The target was the DUF4325 domain-containing protein from Paracoccus.

Target sequence: MVIHVKDHLSGCATNEDGEALLTLVDREIRDRGVAHVDFHGVIYVTTSFVNSAFLPLLDRMSFDEVKGRLKVTGALPQIADMVRRRMADTASRVAA

Starting binder sequence: SALEKLSIESIKNPEGINEQVDLVVEILEQGRLPELLKVLKRQSKKVKTKYQKQAFKIFYAIFLDFRKKFPGDPNMEEMIKVAKAAA

Predicted starting complex, target first:
């Protein structure tokens, strides 16, 4: 299943919004081995949302595994960059 | 505070937009609408670059999302107008 963020979430601003997305991502990875998150139509996200939605994956698997199991599409450049940088920075800190 | 840190002039790149978005959302979650409106009006007069205009397009979208949490609030309605005009 493709997780179209605009269809599943009422917003992308809060920790609670991020937790809701993480629940869907965890389910897709468990059930299908991969999660595809589509940000089409999403104009903004906050750091709180990104932290809650994606960073807990690094508690469960390596960054290489996340890169293989998490596909993000349709994101505006600033959103895609925030997700990538937050994940990479966190992965570097954990690996150290 | 988030109100003191809010500055359109600090936006030089897309990451600067993300920083200001975080601040605006924080202020809205605190319900400080009259204070945000005052800062927003001042900052909207300083909009010059494409990144600063893009930030105001995003602020407009944020205010539309938050409008339902503040039904009928004149500060919210005015912020929507200011953001749309500045974008």
């Amino acid at each position: 299943m493709v997780i179209h963020v605009k269809d599943h979430l009422s917003g992308c601003a809060t920790n609670e919004d991020g937790e809701a997305l993480l629940t869907l991502v965890d389910r897709e990875i468990r059930d299908r081995g991969v999660a595809h998150v589509d940000f089409h139509g999403v104009i903004y996200v906050t750091t709180s949302f990104v932290n809650s939605a994606f960073l807990p994956l690094l508690d469960r698997m390596s960054f290489d595994e996340v890169k293989g199991r998490l596909k993000v599409t349709g994101a505006l450049p600033q959103i895609a960059d925030m997700v990538r940088r937050r994940m990479a920075d966190t992965a570097s800190r954990v690996a150290a | 505070s988030a109100l003191e840190k809010l500055s359109i002039e600090s936006i030089k790149n897309p990451e600067g937009i993300n920083e200001q978005v975080d601040l605006v959302v924080e202020i809205l979650e605190q319900g400080r609408l009259p204070e945000l409106l005052k800062v927003l009006k001042r900052q909207s007069k300083k909009v010059k670059t494409k990144y600063q205009k893009q930030a105001f397009k995003i602020f407009y979208a944020i205010f539309l999302d938050f409008r339902k949490k503040f039904p009928g609030d004149p500060n919210m309605e005015e912020m929507i107008k200011v953001a749309k005009a500045a974008a």

The structures and binding effects described here, however plausible, were computed and not measured.

## Round 1: I58R

If the binder underwent I58R, its complex with the target was predicted to form far less readily. I58, on the binder's third helix, had rested against the target's Y44, whereas the arginine variant could not be placed reliably. A long, charged side chain presumably made a poor substitute for a compact hydrocarbon beside that ring. The starting design remained the incumbent.

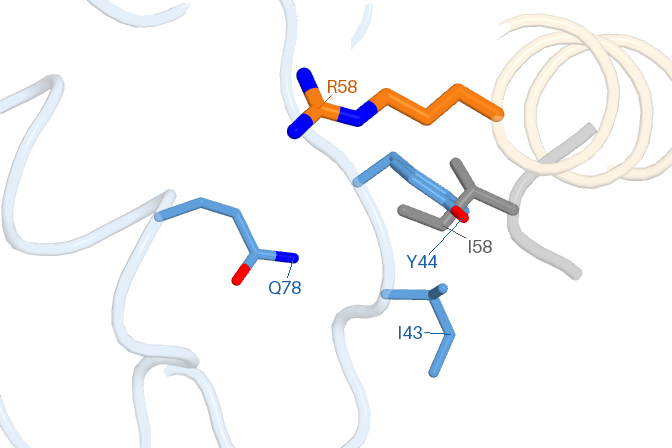
The I58R swap beside target I43, Y44 and Q78, with the old side chain gray, the new one orange and target residues blue. In every panel, a dashed line is a polar contact in that particular model; a bond that most other predictions lack is treated as absent in the text.

## Round 2: I58L

With I58L, the binder likely ranked below the incumbent, and the swap was dropped. Leucine matched isoleucine in size and hydrophobicity, yet its binding mode was uncertain. The fit against target Y44 may therefore have depended on where the side chain branched.

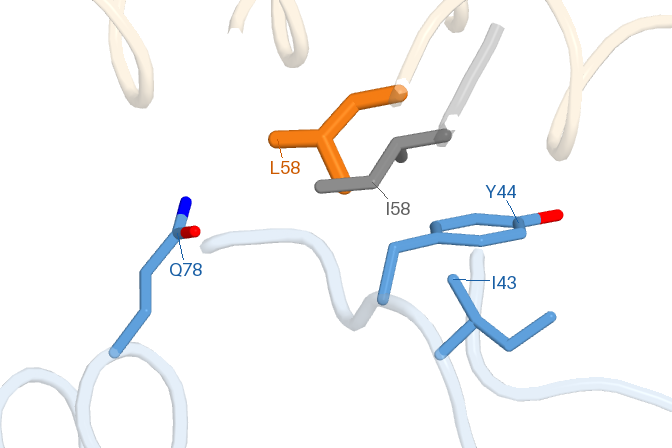
The I58L swap with target I43, Y44 and Q78.

## Round 3: K5A

The complex bearing K5A was likely about as tight as the incumbent's. Neither lysine nor alanine at this binder loop position engaged the target consistently, so there was apparently little to lose. K5 was retained.

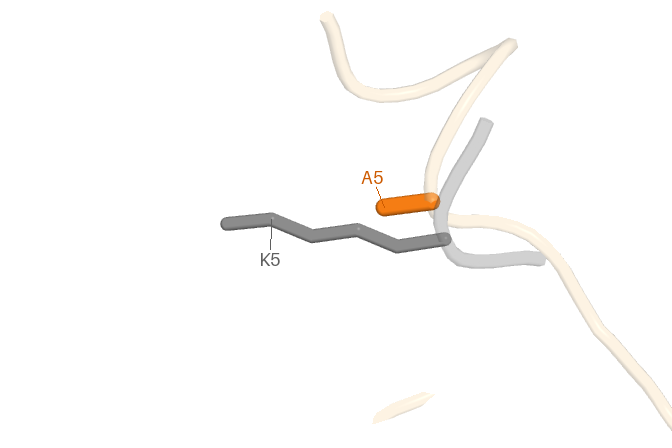
The K5A swap, with no target residue near enough to show.

## Round 4: E29D

The E29D swap was predicted to leave affinity about unchanged and was not adopted. E29, on the binder's first helix, had only grazed target A13 and T14. The shorter aspartate made no lasting contact, which suggested that those marginal interactions contributed little at this stage.

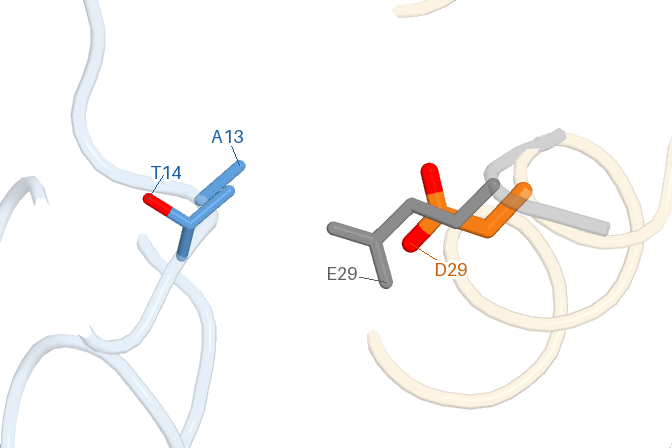
The E29D swap near target A13 and T14.

## Round 5: D65E

With D65E, the complex was expected to form less readily. D65, on the binder's third helix, had both hydrogen-bonded to target Y44 and lain against it. Glutamate preserved the bond but lost the packing, perhaps because its extra methylene spoiled the close fit. Aspartate stayed.

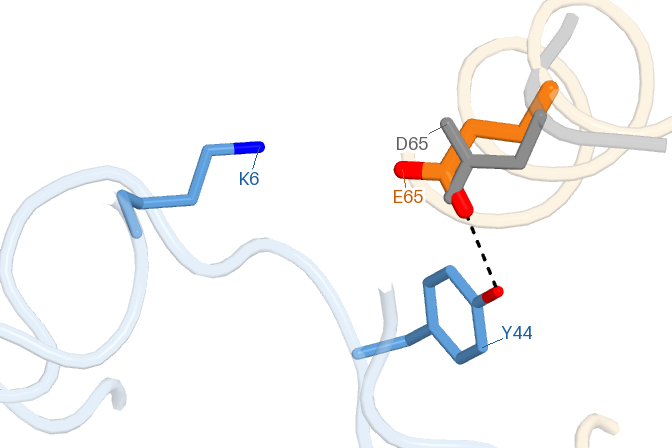
The D65E swap with target K6 and Y44.

## Round 6: I62G

The binder carrying I62G likely fell below the incumbent and was set aside. I62, a helical turn beyond I58, had also pressed against target Y44, and no dependable pose emerged without its side chain. Glycine removed hydrophobic surface and may also have destabilized the helix.

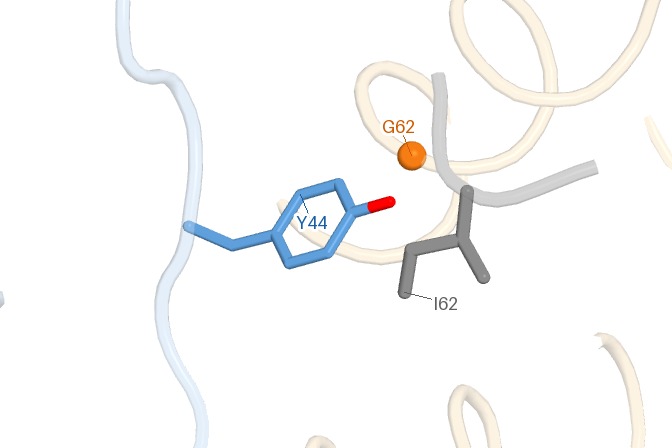
The I62G swap beside target Y44.

## Round 7: V25Q

The complex bearing V25Q was likely much looser than the incumbent's. V25, on the binder's first helix, had sat against target T46, but the glutamine variant had no well-defined placement. A longer, polar side chain was probably hard to accommodate where a small hydrophobic one had fitted, and valine was kept.

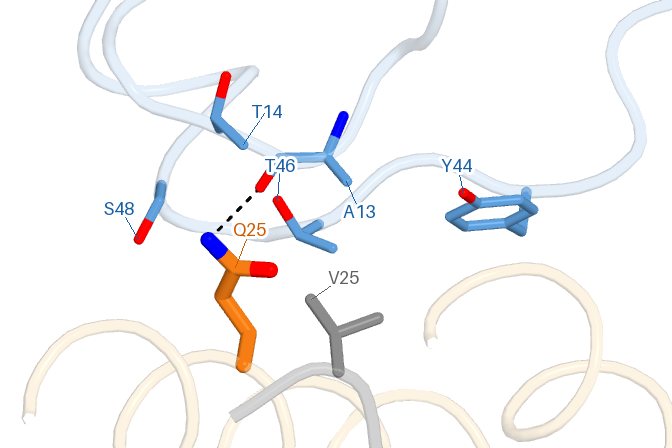
The V25Q swap among target A13, T14, Y44, T46 and S48.

## Round 8: N18Q

The N18Q swap was predicted to boost affinity, and this variant became the incumbent. N18, on the binder's first helix, had hydrogen-bonded to the backbone of target Q78 and packed against Q78 and M82. Glutamine kept the M82 contact but bonded instead to the backbone of target V45, while binder V25 and F66 gained contact with target A13. The longer amide may have seated the binder better by reaching the loop that also carried Y44.

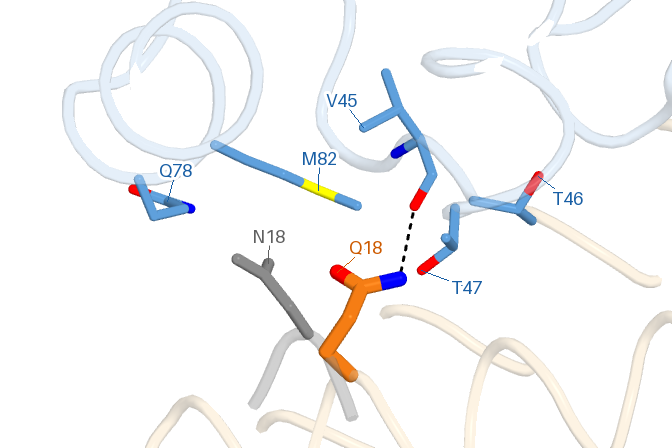
The N18Q swap with target V45, T46, T47, Q78 and M82.

## Round 9: I58F

If the binder took on I58F, the complex was predicted to form less readily. Phenylalanine gave up isoleucine's packing against target Y44 and merely brushed target I43 and Q78. As with leucine, hydrophobicity apparently could not make up for a different shape, so I58 stayed.

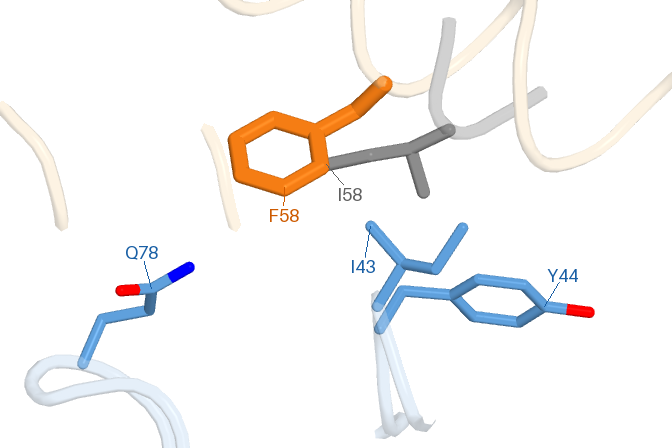
The I58F swap with target I43, Y44 and Q78.

## Round 10: D22R

With D22R, the binder likely ranked far below the incumbent. D22, on the binder's first helix, had nestled against target T47 and hydrogen-bonded to its backbone and side chain. The arginine variant yielded no trustworthy pose and was discarded, plausibly because a bulky hydrogen-bond donor had replaced a small acceptor.

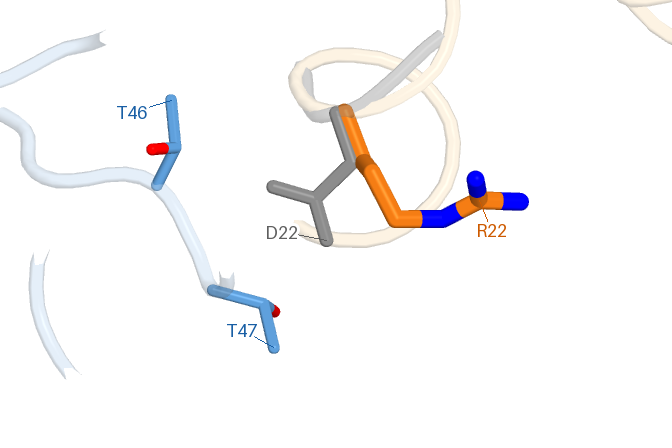
The D22R swap laid onto the earlier design's pose, beside target T46 and T47.

## Round 11: A61I

The complex bearing A61I was likely looser than the incumbent's, and alanine was retained. Both residues, on the binder's third helix, lay against target I43 and Y44, so the contacts did not explain the difference. The larger side chain may have crowded an already close fit.

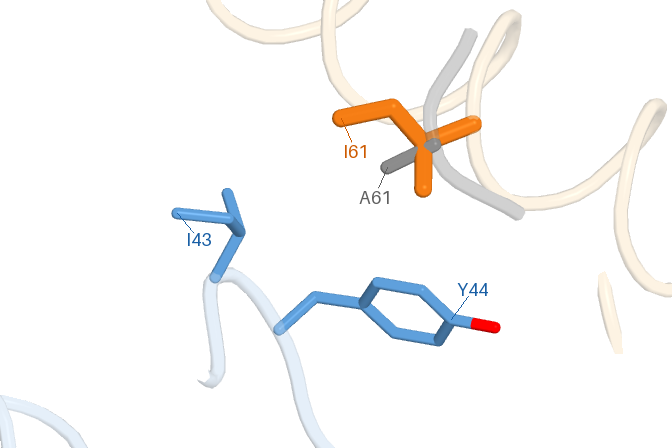
The A61I swap against target I43 and Y44.

## Round 12: D22T

The D22T swap was predicted to compromise affinity severely and was not kept. Whereas aspartate had bonded to target T47, threonine left the binder's position unresolved. Taken with the arginine result, this suggested that a short, neutral hydroxyl could not stand in for the carboxylate either.

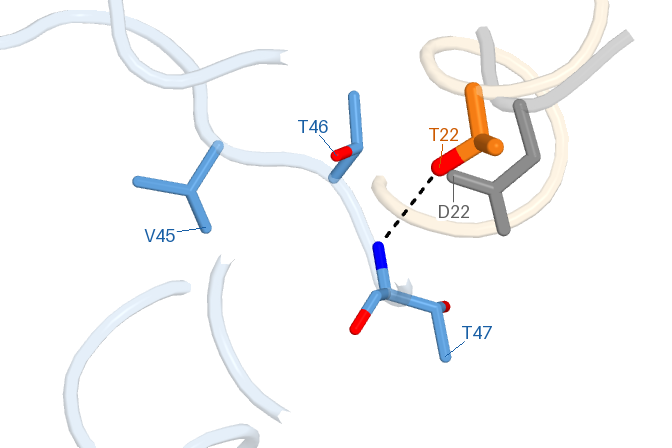
The D22T swap with target V45, T46 and T47.

## Round 13: Q54E

With Q54E, the complex was expected to form more readily, and the swap joined N18Q in the incumbent. Neither glutamine nor glutamate at this site on the binder's third helix held a persistent contact with the target. The contacts thus offered no explanation, although longer-range electrostatics or an effect on the helix was conceivable.

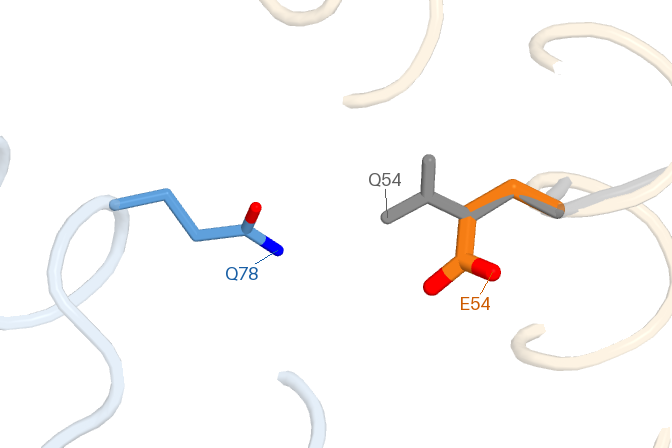
The Q54E swap near target Q78.

## Round 14: Q18M

The binder carrying Q18M likely fell far below the incumbent. Methionine lay against target V45, Q78 and M82 but could not reproduce glutamine's hydrogen bond to the V45 backbone, and the binder shifted. Binder P14 and V21 gained contact with target Q78 and Y44, respectively, binder E15 formed a salt bridge with target R85, and binder E29 moved away from the like-charged target E16. However, binder V25 lost target A13, and binder A61 lost Y44. The new interactions apparently did not compensate for the original seating, and Q18 stayed.

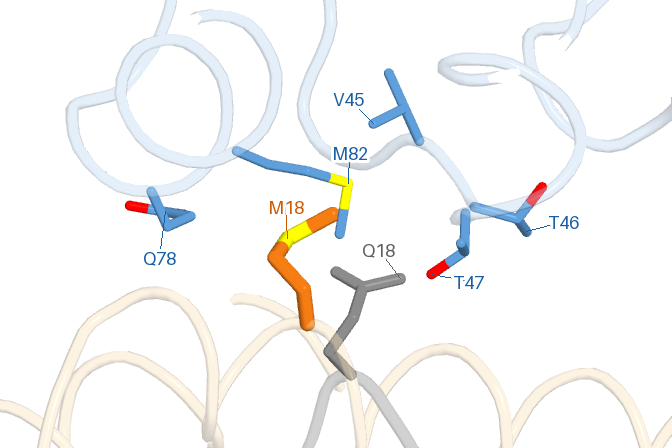
The Q18M swap with target V45, T46, T47, Q78 and M82.

## Round 15: D22E

The complex bearing D22E was likely tighter than the incumbent's, which it replaced. Glutamate preserved aspartate's hydrogen bonds to the backbone and side chain of target T47 and added packing against T46 and T47. Binder D65 also came to rest on target S10. The extra methylene seemed to supply contact surface while leaving the carboxylate within reach of its partner.

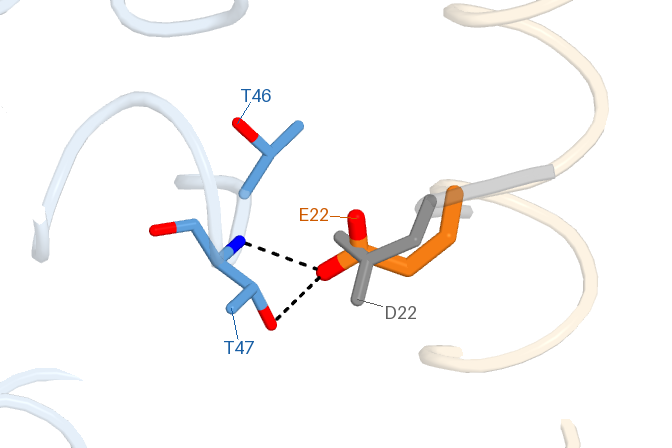
The D22E swap against target T46 and T47.

## Round 16: E22V

The E22V swap was predicted to weaken binding sharply, so glutamate remained. Valine had no side-chain group able to bond to target T47, and its variant could not be positioned with confidence. Across all the residues tried here, the carboxylate appeared to be the essential feature.

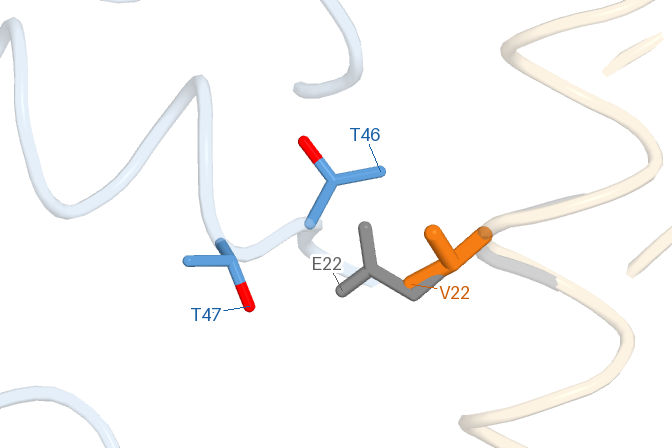
The E22V swap laid onto the earlier design's pose, beside target T46 and T47.

## Round 17: Q18K

If the binder underwent Q18K, the complex was predicted to form far less readily. Lysine held no stable contact, forfeiting glutamine's bond to target V45 and its packing against M82. Binder E29 gained a hydrogen bond to target S48, and binder I62 and D65 engaged target A13, but binder E22, V25 and D65 lost their packing on target T46, A13 and S10, respectively. Together with the methionine result, this suggested that the site favored a neutral amide. The swap was dropped.

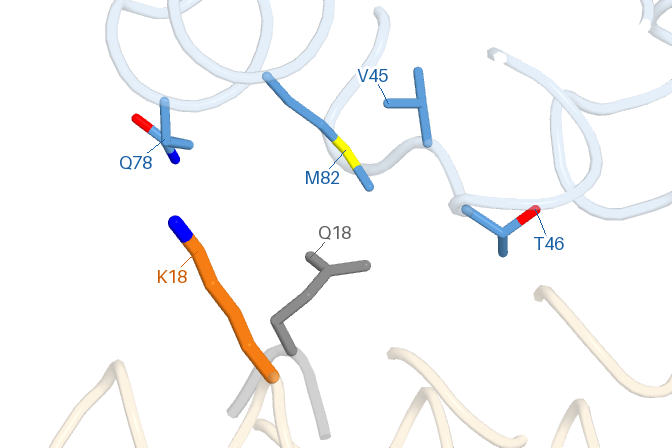
The Q18K swap with target V45, T46, Q78 and M82.

## The resulting design

The best design carried N18Q+D22E+Q54E. It was predicted to bind far better than the starting design, and its interface was modelled with confidence.

Final binder sequence: SALEKLSIESIKNPEGIQEQVELVVEILEQGRLPELLKVLKRQSKKVKTKYQKEAFKIFYAIFLDFRKKFPGDPNMEEMIKVAKAAA

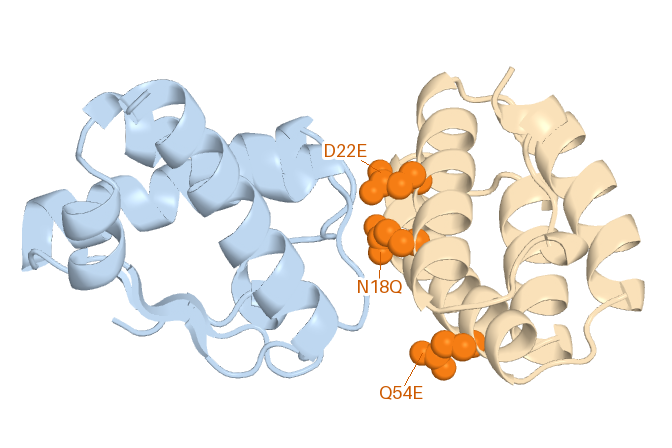
The whole final complex, with the target pale blue, the binder pale orange and side chains differing from the start shown as orange spheres.

The predictions favored a binder that held the target's I43 to T47 segment with its first and third helices. On the first helix, they favored glutamine at 18 to bond to the target's V45 backbone, a carboxylate at 22 (preferably glutamate) to bond to T47, and a small hydrophobe at 25 against A13 and T46. On the third, they favored isoleucines at 58 and 62 and a small alanine at 61 around target Y44, with the short aspartate at 65 bonding to it. Binder F66 covered target A13 and T14 but was never varied, and glutamate at 54 helped for reasons that remained unclear. The predictions argued against losing the amide at 18 or the acid at 22, placing a long polar residue at 25, reshaping or charging 58, enlarging 61 or 65, and removing the side chain at 62.